Side-chain replacements in a minibinder against a Vibrionaceae HPt domain-containing protein

The target was an HPt domain-containing protein from Vibrionaceae.

Target sequence: MEYNDTLFDLMVDNIPGINLNEGMKRFGGNKAKYLEILSLFLTSQVSAMEQLLTLDNNGEKAILAHSCKGAGGNIGAGEISAMADVLEEKYNAGDVVSECDVLVLQTMITDAIVRFDEILSHVTVEEILVSEEKIRPLEADLMQQLDALQVNLRNFDIGAHHTLTLLSKVLPRWCNQLDEFKNLKDAVNRFDFVIAEEYLIALKKKAE

Starting binder sequence: SEIEELISNLWSMLFLMAIDLGDYSDFDEFFDRLDDIKDDDDADDEEEYEMLIELIRELNEKFKKRRKS

Modelled complex:
């Protein structure tokens, strides 16, 4: 049983407010990919809810609440989505939204993070890796890792971010300084995988 | 199949872009289009692939200047 399958099975009924089976289905049934995406969702929404406490404009607050509602619905966080919907409706209506109202939603999100991290710490000797492919050893030839990155980009696989991060740490300094590599990183960071593959092809030619 | 895997990868990419790059509502139309392509019983694999490529081009053009600084 793979590490991510074990981790998913431990979390499936133990993360408050998240239906992991429902969420995972929306992400193609890939447990490792879903767990990373879920972690990023939870982290991003903690930051968004902190902004609700500092912003003055109800329109901006409604946009943040709408985003939490939409993303929550798609990740399998139905309770979080429903509370975000309540906040969005109040902001749009011009109704008073207290700090306590916001803290209810914040608490739902932080409770999920706490349980996610608790389960992760009990299982982990290893980091959680999000990939369409099995974990690749870093000792593989650098050209093989560039080939793997190209497959990620061609398939619009979000594992490209992980592969690129690992490559940036192990590539020779002359590769890291190339405009092609800088442009590759920039394109991946803005999710332009078509242009990123063009830069990667150019980089591979120079590395031959 | 290969098309179903590509649709799943694009769904995941859209979700990550939406939570990373800004207002989730900017992405509603792309999620809807992806669902429509997935549900189109009349399209063959080549037609679906062309629709997916066009969706990707529009997505990249709309958001190419929205970088995290």
């Amino acid at each position: 049983m793979e590490y991510n399958d074990t981790l998913f099975d431990l979390m499936v009924d133990n993360i408050p407010g998240i239906n992991l089976n429902e969420g995972m289905k929306r992400f193609g049934g890939n447990k490792a990919k879903y767990l990373e995406i879920l972690s990023l969702f939870l982290t991003s929404q903690v930051s968004a809810m902190e902004q609700l406490l500092t912003l003055d404009n109800n329109g901006e607050k409604a946009i943040l609440a709408h985003s939490c509602k939409g993303a929550g619905g798609n990740i399998g966080a139905g309770e979080i989505s429903a509370m975000a919907d309540v906040l969005e409706e109040k902001y749009n209506a011009g109704d008073v939204v207290s700090e306590c109202d916001v803290l209810v939603l914040q608490t739902m999100i932080t409770d999920a993070i706490v349980r996610f991290d608790e389960i992760l710490s009990h299982v982990t000797v290893e980091e959680i890796l999000v990939s369409e492919e099995k974990i690749r050893p870093l000792e593989a030839d650098l050209m093989q890792q560039l080939d793997a990155l190209q497959v990620n980009l061609r398939n619009f696989d979000i594992g490209a971010h992980h592969t690129l991060t690992l490559l940036s740490k192990v590539l020779p300094r002359w590769c890291n300084q190339l405009d092609e590599f800088k442009n590759l990183k920039d394109a991946v960071n803005r999710f332009d995988f078509v242009i990123a593959e063009e830069y990667l092809i150019a980089l591979k030619k120079k590395a031959e | 199949s290969e098309i179903e895997e590509l649709i799943s990868n694009l769904w995941s990419m859209l979700f990550l872009m939406a939570i990373d790059l800004g207002d989730y509502s900017d992405f509603d139309e792309f999620f809807d289009r992806l669902d429509d392509i997935k549900d189109d019983d009349d399209a063959d694999d080549e037609e679906e692939y062309e629709m997916l490529i066009e969706l990707i081009r529009e997505l990249n053009e709309k958001f190419k200047k929205r970088r995290k600084s």

All structures and binding effects here were inferred by computation, not measured.

The predicted binding call for Leu16Lys was a loss against the starting design. Leu16, on the binder's first helix, had nestled against target Ile37, Ile158 and Phe191, whereas the lysine mutant could not be placed reliably. Burying a charge among those greasy side chains was probably too costly, and the starting design remained the running best.

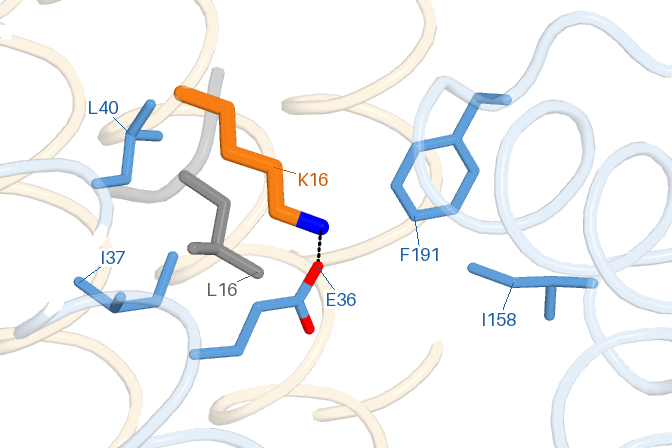
Leu16Lys near target Ile37, Ile158 and Phe191, with the old side chain gray, the new one orange and target residues blue. In every panel, a dashed line is a polar contact in that particular model; the discussion ignores those that don't recur across predictions.

The Phe15Glu mutant was computationally classed as affinity-reducing. Phe15, also on the first helix, had occupied a largely nonpolar pocket formed by target Phe27, Ile37, Phe41, Ala71, Asn74 and Ile75. Glutamate gave no dependable binding arrangement, plausibly because a carboxylate would have to shed water there for little in return.

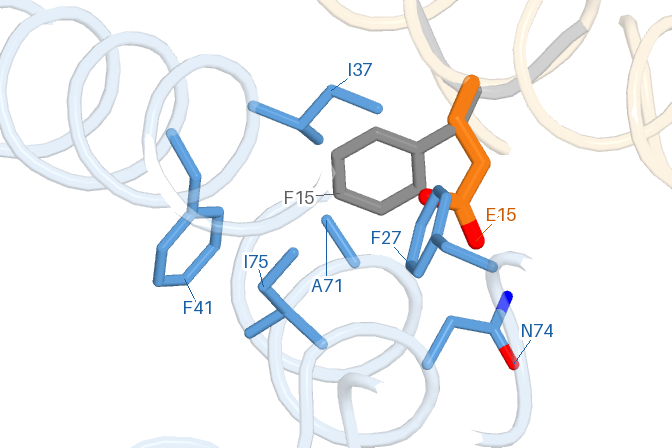
Phe15Glu laid onto the earlier pose, with target Phe27, Ile37, Phe41 and Ile75.

Next came Phe15Lys, which was predicted to hurt binding. The opposite charge also left the binder's placement uncertain. Since both charges fared worse, the likely problem was trading a pocket-filling ring for any charged group.

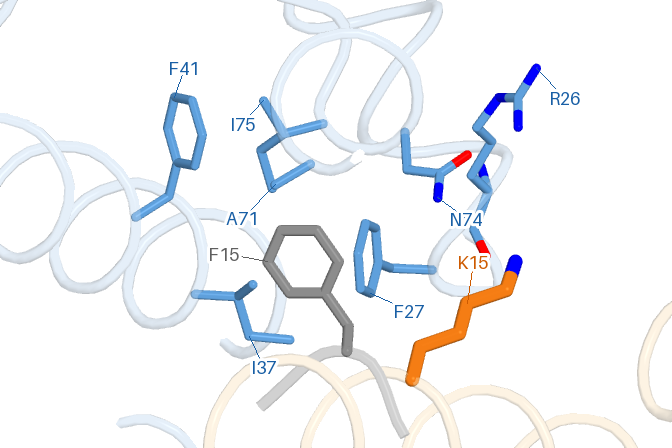
Phe15Lys laid onto the earlier pose, with target Arg26, Phe27, Ile37 and Phe41.

For the Ser12Gly variant, binding was expected to be weaker than the running best's. The serine had rested against target Phe27 and Lys33, and no trustworthy complex emerged without it. Glycine removed that small contact surface and may also have loosened the first helix.

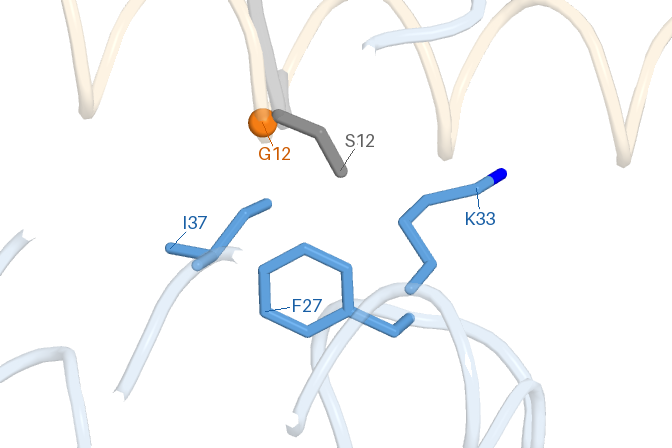
Ser12Gly beside target Phe27, Lys33 and Ile37.

Tyr24Leu seemed to diminish modelled affinity. On the binder's second helix, Tyr24 had lain across target Ser67, Gly70 and Ala71, hydrogen bonding to Asn74 and, through its own backbone, to Ser67. The mutant had no well-defined pose. Branched leucine presumably matched these small residues less well than a flat ring, and its side chain could not hydrogen bond.

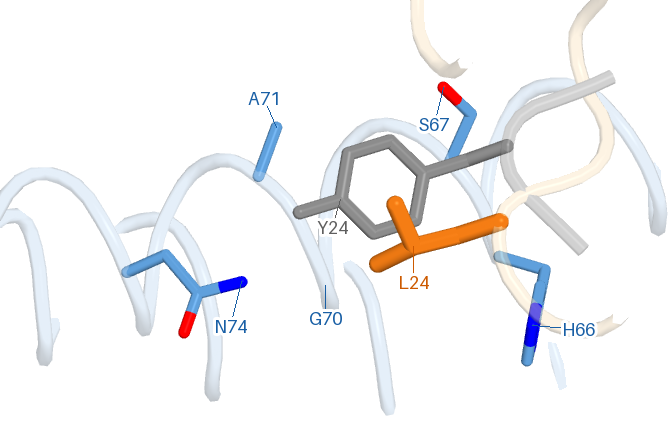
Tyr24Leu with target Ser67, Gly70, Ala71 and Asn74.

When introduced into the first helix, Leu10Phe had no appreciable effect on predicted binding. Leucine had leaned on target Phe156, which the new ring only grazed, while binder Leu6 picked up target Asn155. The extra bulk apparently bought nothing, so the starting design stayed the running best.

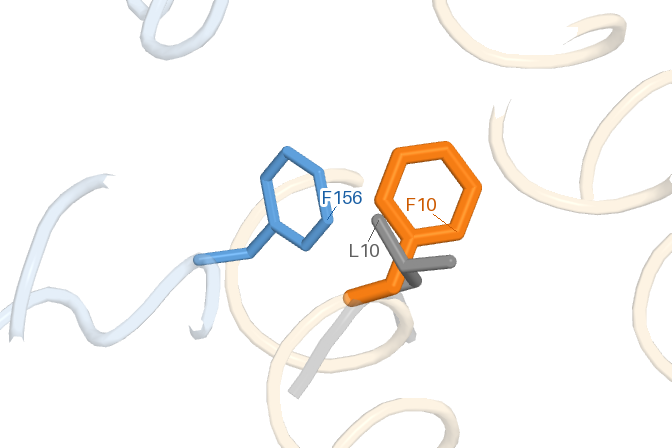
Leu10Phe next to target Phe156.

The computed binding call for Trp11Phe was a large gain. Tryptophan at this first-helix position had contacted target Phe27, and phenylalanine kept that contact while adding Arg26 and Asn74. The smaller ring probably settled more closely into the surface. Although binder Arg67 lost its packing against target Arg190, this mutant became the running best.

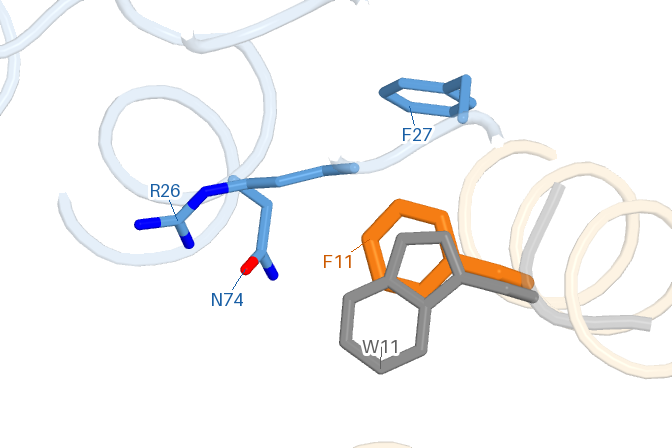
Trp11Phe with target Arg26, Phe27 and Asn74.

The Ile19Met mutant fell into the predicted affinity-reducing class and was dropped. This first-helix side chain switched from target Leu40 to Phe41, and binder Met13 lost target Phe193. A new salt bridge joined binder Asp35 to target Arg26, but binder Arg67 approached the like-charged target Arg190. That repulsion or methionine's greater flexibility could have contributed.

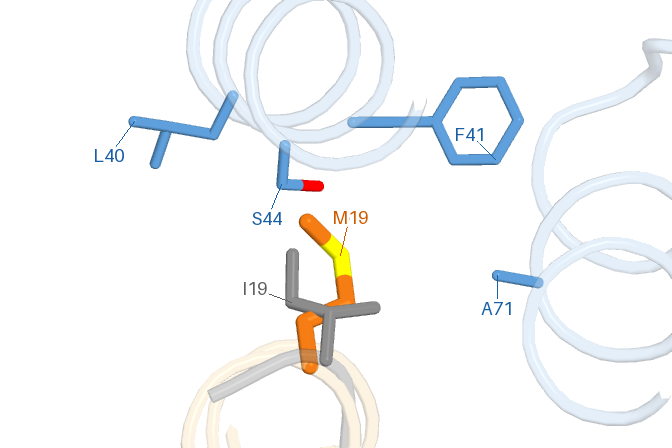
Ile19Met among target Leu40, Phe41, Ser44 and Ala71.

Then there was Asp20Phe, which was predicted to help binding. In the running best, this first-helix aspartate had no lasting target contact, whereas phenylalanine reached target Leu40. Binder Tyr24 also gained target His66 while giving up its backbone hydrogen bond to Ser67. Turning an idle charge into nonpolar contact likely explained the gain, and the replacement was carried forward with Trp11Phe.

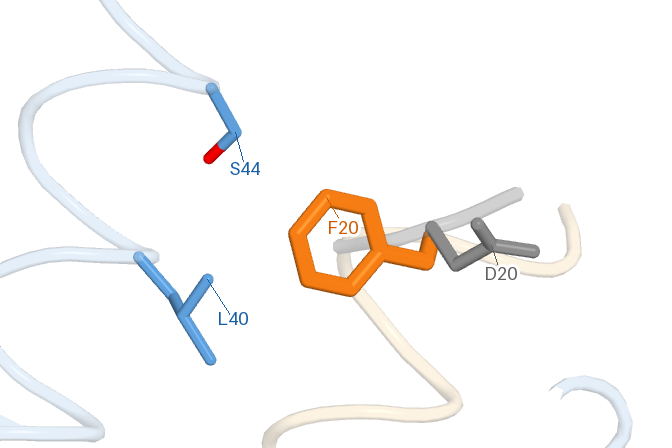
Asp20Phe beside target Leu40 and Ser44.

For Tyr24Leu, retried in this background, expected binding was far weaker than the running best's. Tyrosine had covered target His66, Ser67, Gly70 and Ala71, with hydrogen bonds to Asn74 and the Gly70 backbone. Leucine again yielded no reliable complex, suggesting that the new phenylalanines had not made the tyrosine dispensable.

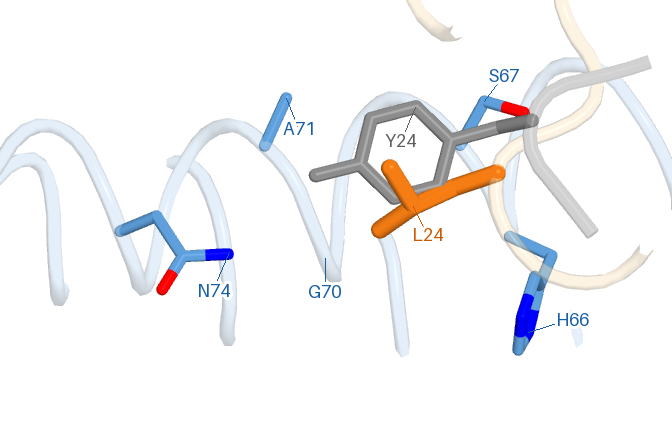
Tyr24Leu with target His66, Ser67, Gly70, Ala71 and Asn74.

Tyr24Phe appeared to diminish predicted affinity sharply. The ring still lay on target Ser67, Gly70 and Ala71, and the backbone bond to Ser67 returned, but the hydrogen bonds to Gly70 and Asn74 vanished. Binder Phe20 and Leu21 also lost target Leu40 and Phe191, respectively, and new contacts from binder Gly22 and Phe63 did not compensate. As only a hydroxyl had been removed, its hydrogen bonding probably anchored this region. Tyrosine stayed.

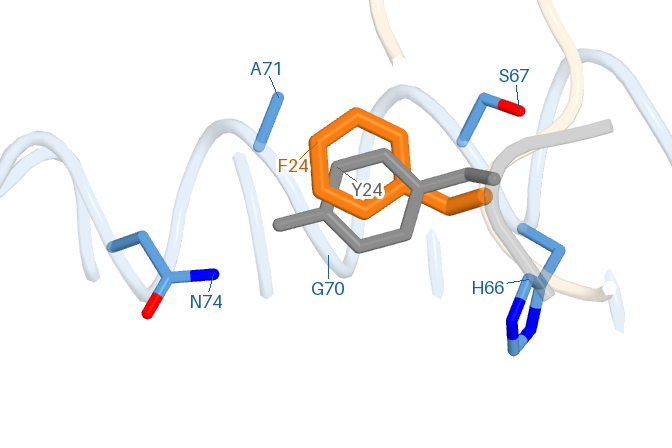
Tyr24Phe near target Ser67, Gly70, Ala71 and Asn74.

When introduced into the running best, Asn9Glu improved predicted binding. The first-helix asparagine had hydrogen bonded to target Lys33 and the Asn155 backbone while touching Phe156 and Asp157. Glutamate instead packed against and hydrogen bonded to target His162, and the binder shifted. Binder Met13 gained target His161, and binder Leu16 and Phe20 reached target Asn189. In exchange, binder Leu10 and Met13 left target Phe156, and binder Ser8 lost its hydrogen bond to the target Phe27 backbone. A carboxylate is a good partner for histidine, but the gain may have reflected the whole repositioning. This mutant became the running best.

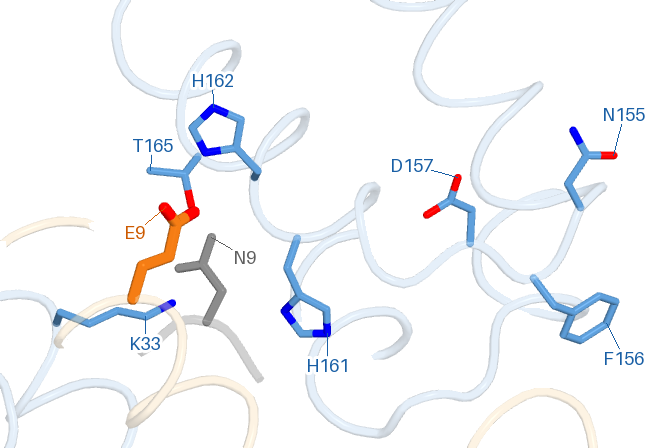
Asn9Glu with target Lys33, Asn155, Phe156 and His162.

The modelled binding call for Ser8Ala was essentially no change. The first-helix serine had only brushed target Phe27 and Gly28, and alanine sat against Phe27. With its hydrogen bond already gone, the hydroxyl apparently mattered little. The replacement was not kept.

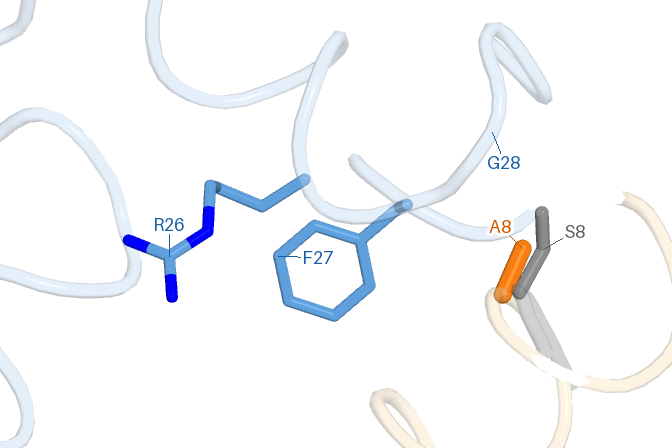
Ser8Ala beside target Arg26, Phe27 and Gly28.

The Lys38Tyr mutant was predicted to be affinity-neutral and was not carried forward. Neither side chain at this second-helix position engaged the target consistently, which probably explained why such different chemistry made so little difference.

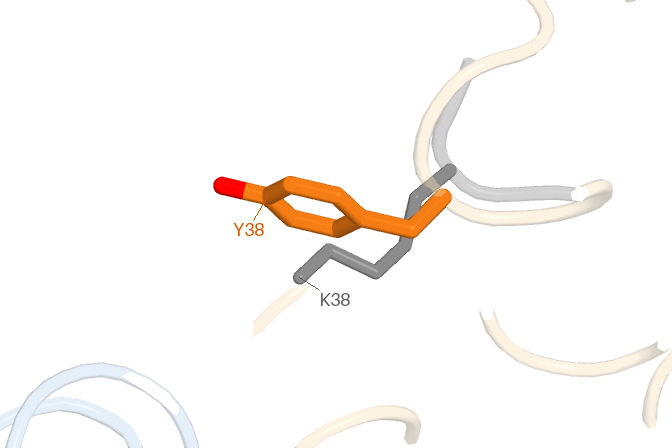
Lys38Tyr, with no target residue near enough to be drawn.

As for Ala18Asp, it was predicted to hurt binding. Both residues merely skimmed target Ser67 from the first helix. However, binder Ile19 lost target Phe41 and Ala71, and binder Tyr24 lost its hydrogen bond to target Gly70, though binder Leu16 gained target Phe191. The larger, charged side chain may have disturbed its neighbours, and alanine was retained.

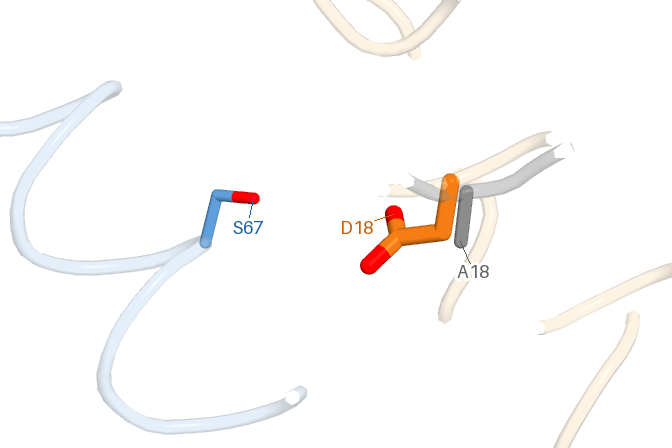
Ala18Asp next to target Ser67.

For the Met17Arg variant, binding was expected to be far weaker than the running best's. Both side chains reached target Phe191 from the first helix, but with arginine, binder Met13 lost that ring and binder Ser12 and Phe15 lost target Phe27. Binder Ser12 moved against target Lys33 and Ile37, and binder Glu5 formed a salt bridge with target Lys169. A bulky charge beside a nonpolar patch likely unsettled the helix's fit more than these additions could offset.

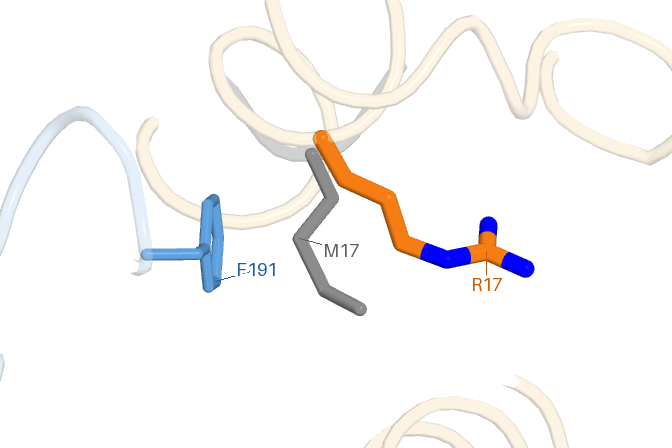
Met17Arg beside target Phe191.

The best design overall carried Asn9Glu, Trp11Phe and Asp20Phe, and was predicted to bind far better than the starting design.

Final binder sequence: SEIEELISELFSMLFLMAIFLGDYSDFDEFFDRLDDIKDDDDADDEEEYEMLIELIRELNEKFKKRRKS

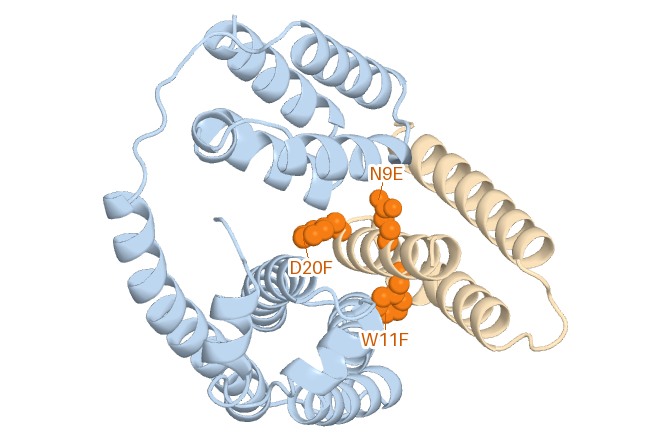
The whole final complex, with the target pale blue, the binder pale orange and the side chains from Asn9Glu, Trp11Phe and Asp20Phe as orange spheres.

Against this target, the predictions favored a mostly nonpolar face on the binder's first helix. Phe15 filled the pocket around target Phe27, Ile37 and Phe41, Leu16 lay against target Ile37 and Leu40, and Met17 met target Phe191. Phenylalanine was strongly preferred to tryptophan at binder position 11 and beat aspartate at 20, while isoleucine beat methionine at 19. The favored polar groups had specific partners: binder Glu9 with target His162, and binder Tyr24 with target Asn74 and the Gly70 backbone. On the binder's third helix, Phe63 also contacted target Phe156, Ile158, Phe191 and Phe193, though no replacement tested its importance.

The predictions argued against either charge at binder position 15, lysine at 16, arginine at 17, aspartate at 18 and glycine at 12, and against giving up even the hydroxyl of Tyr24. The replacements tried at binder positions 8, 10 and 38 were tolerated but offered no predicted advantage.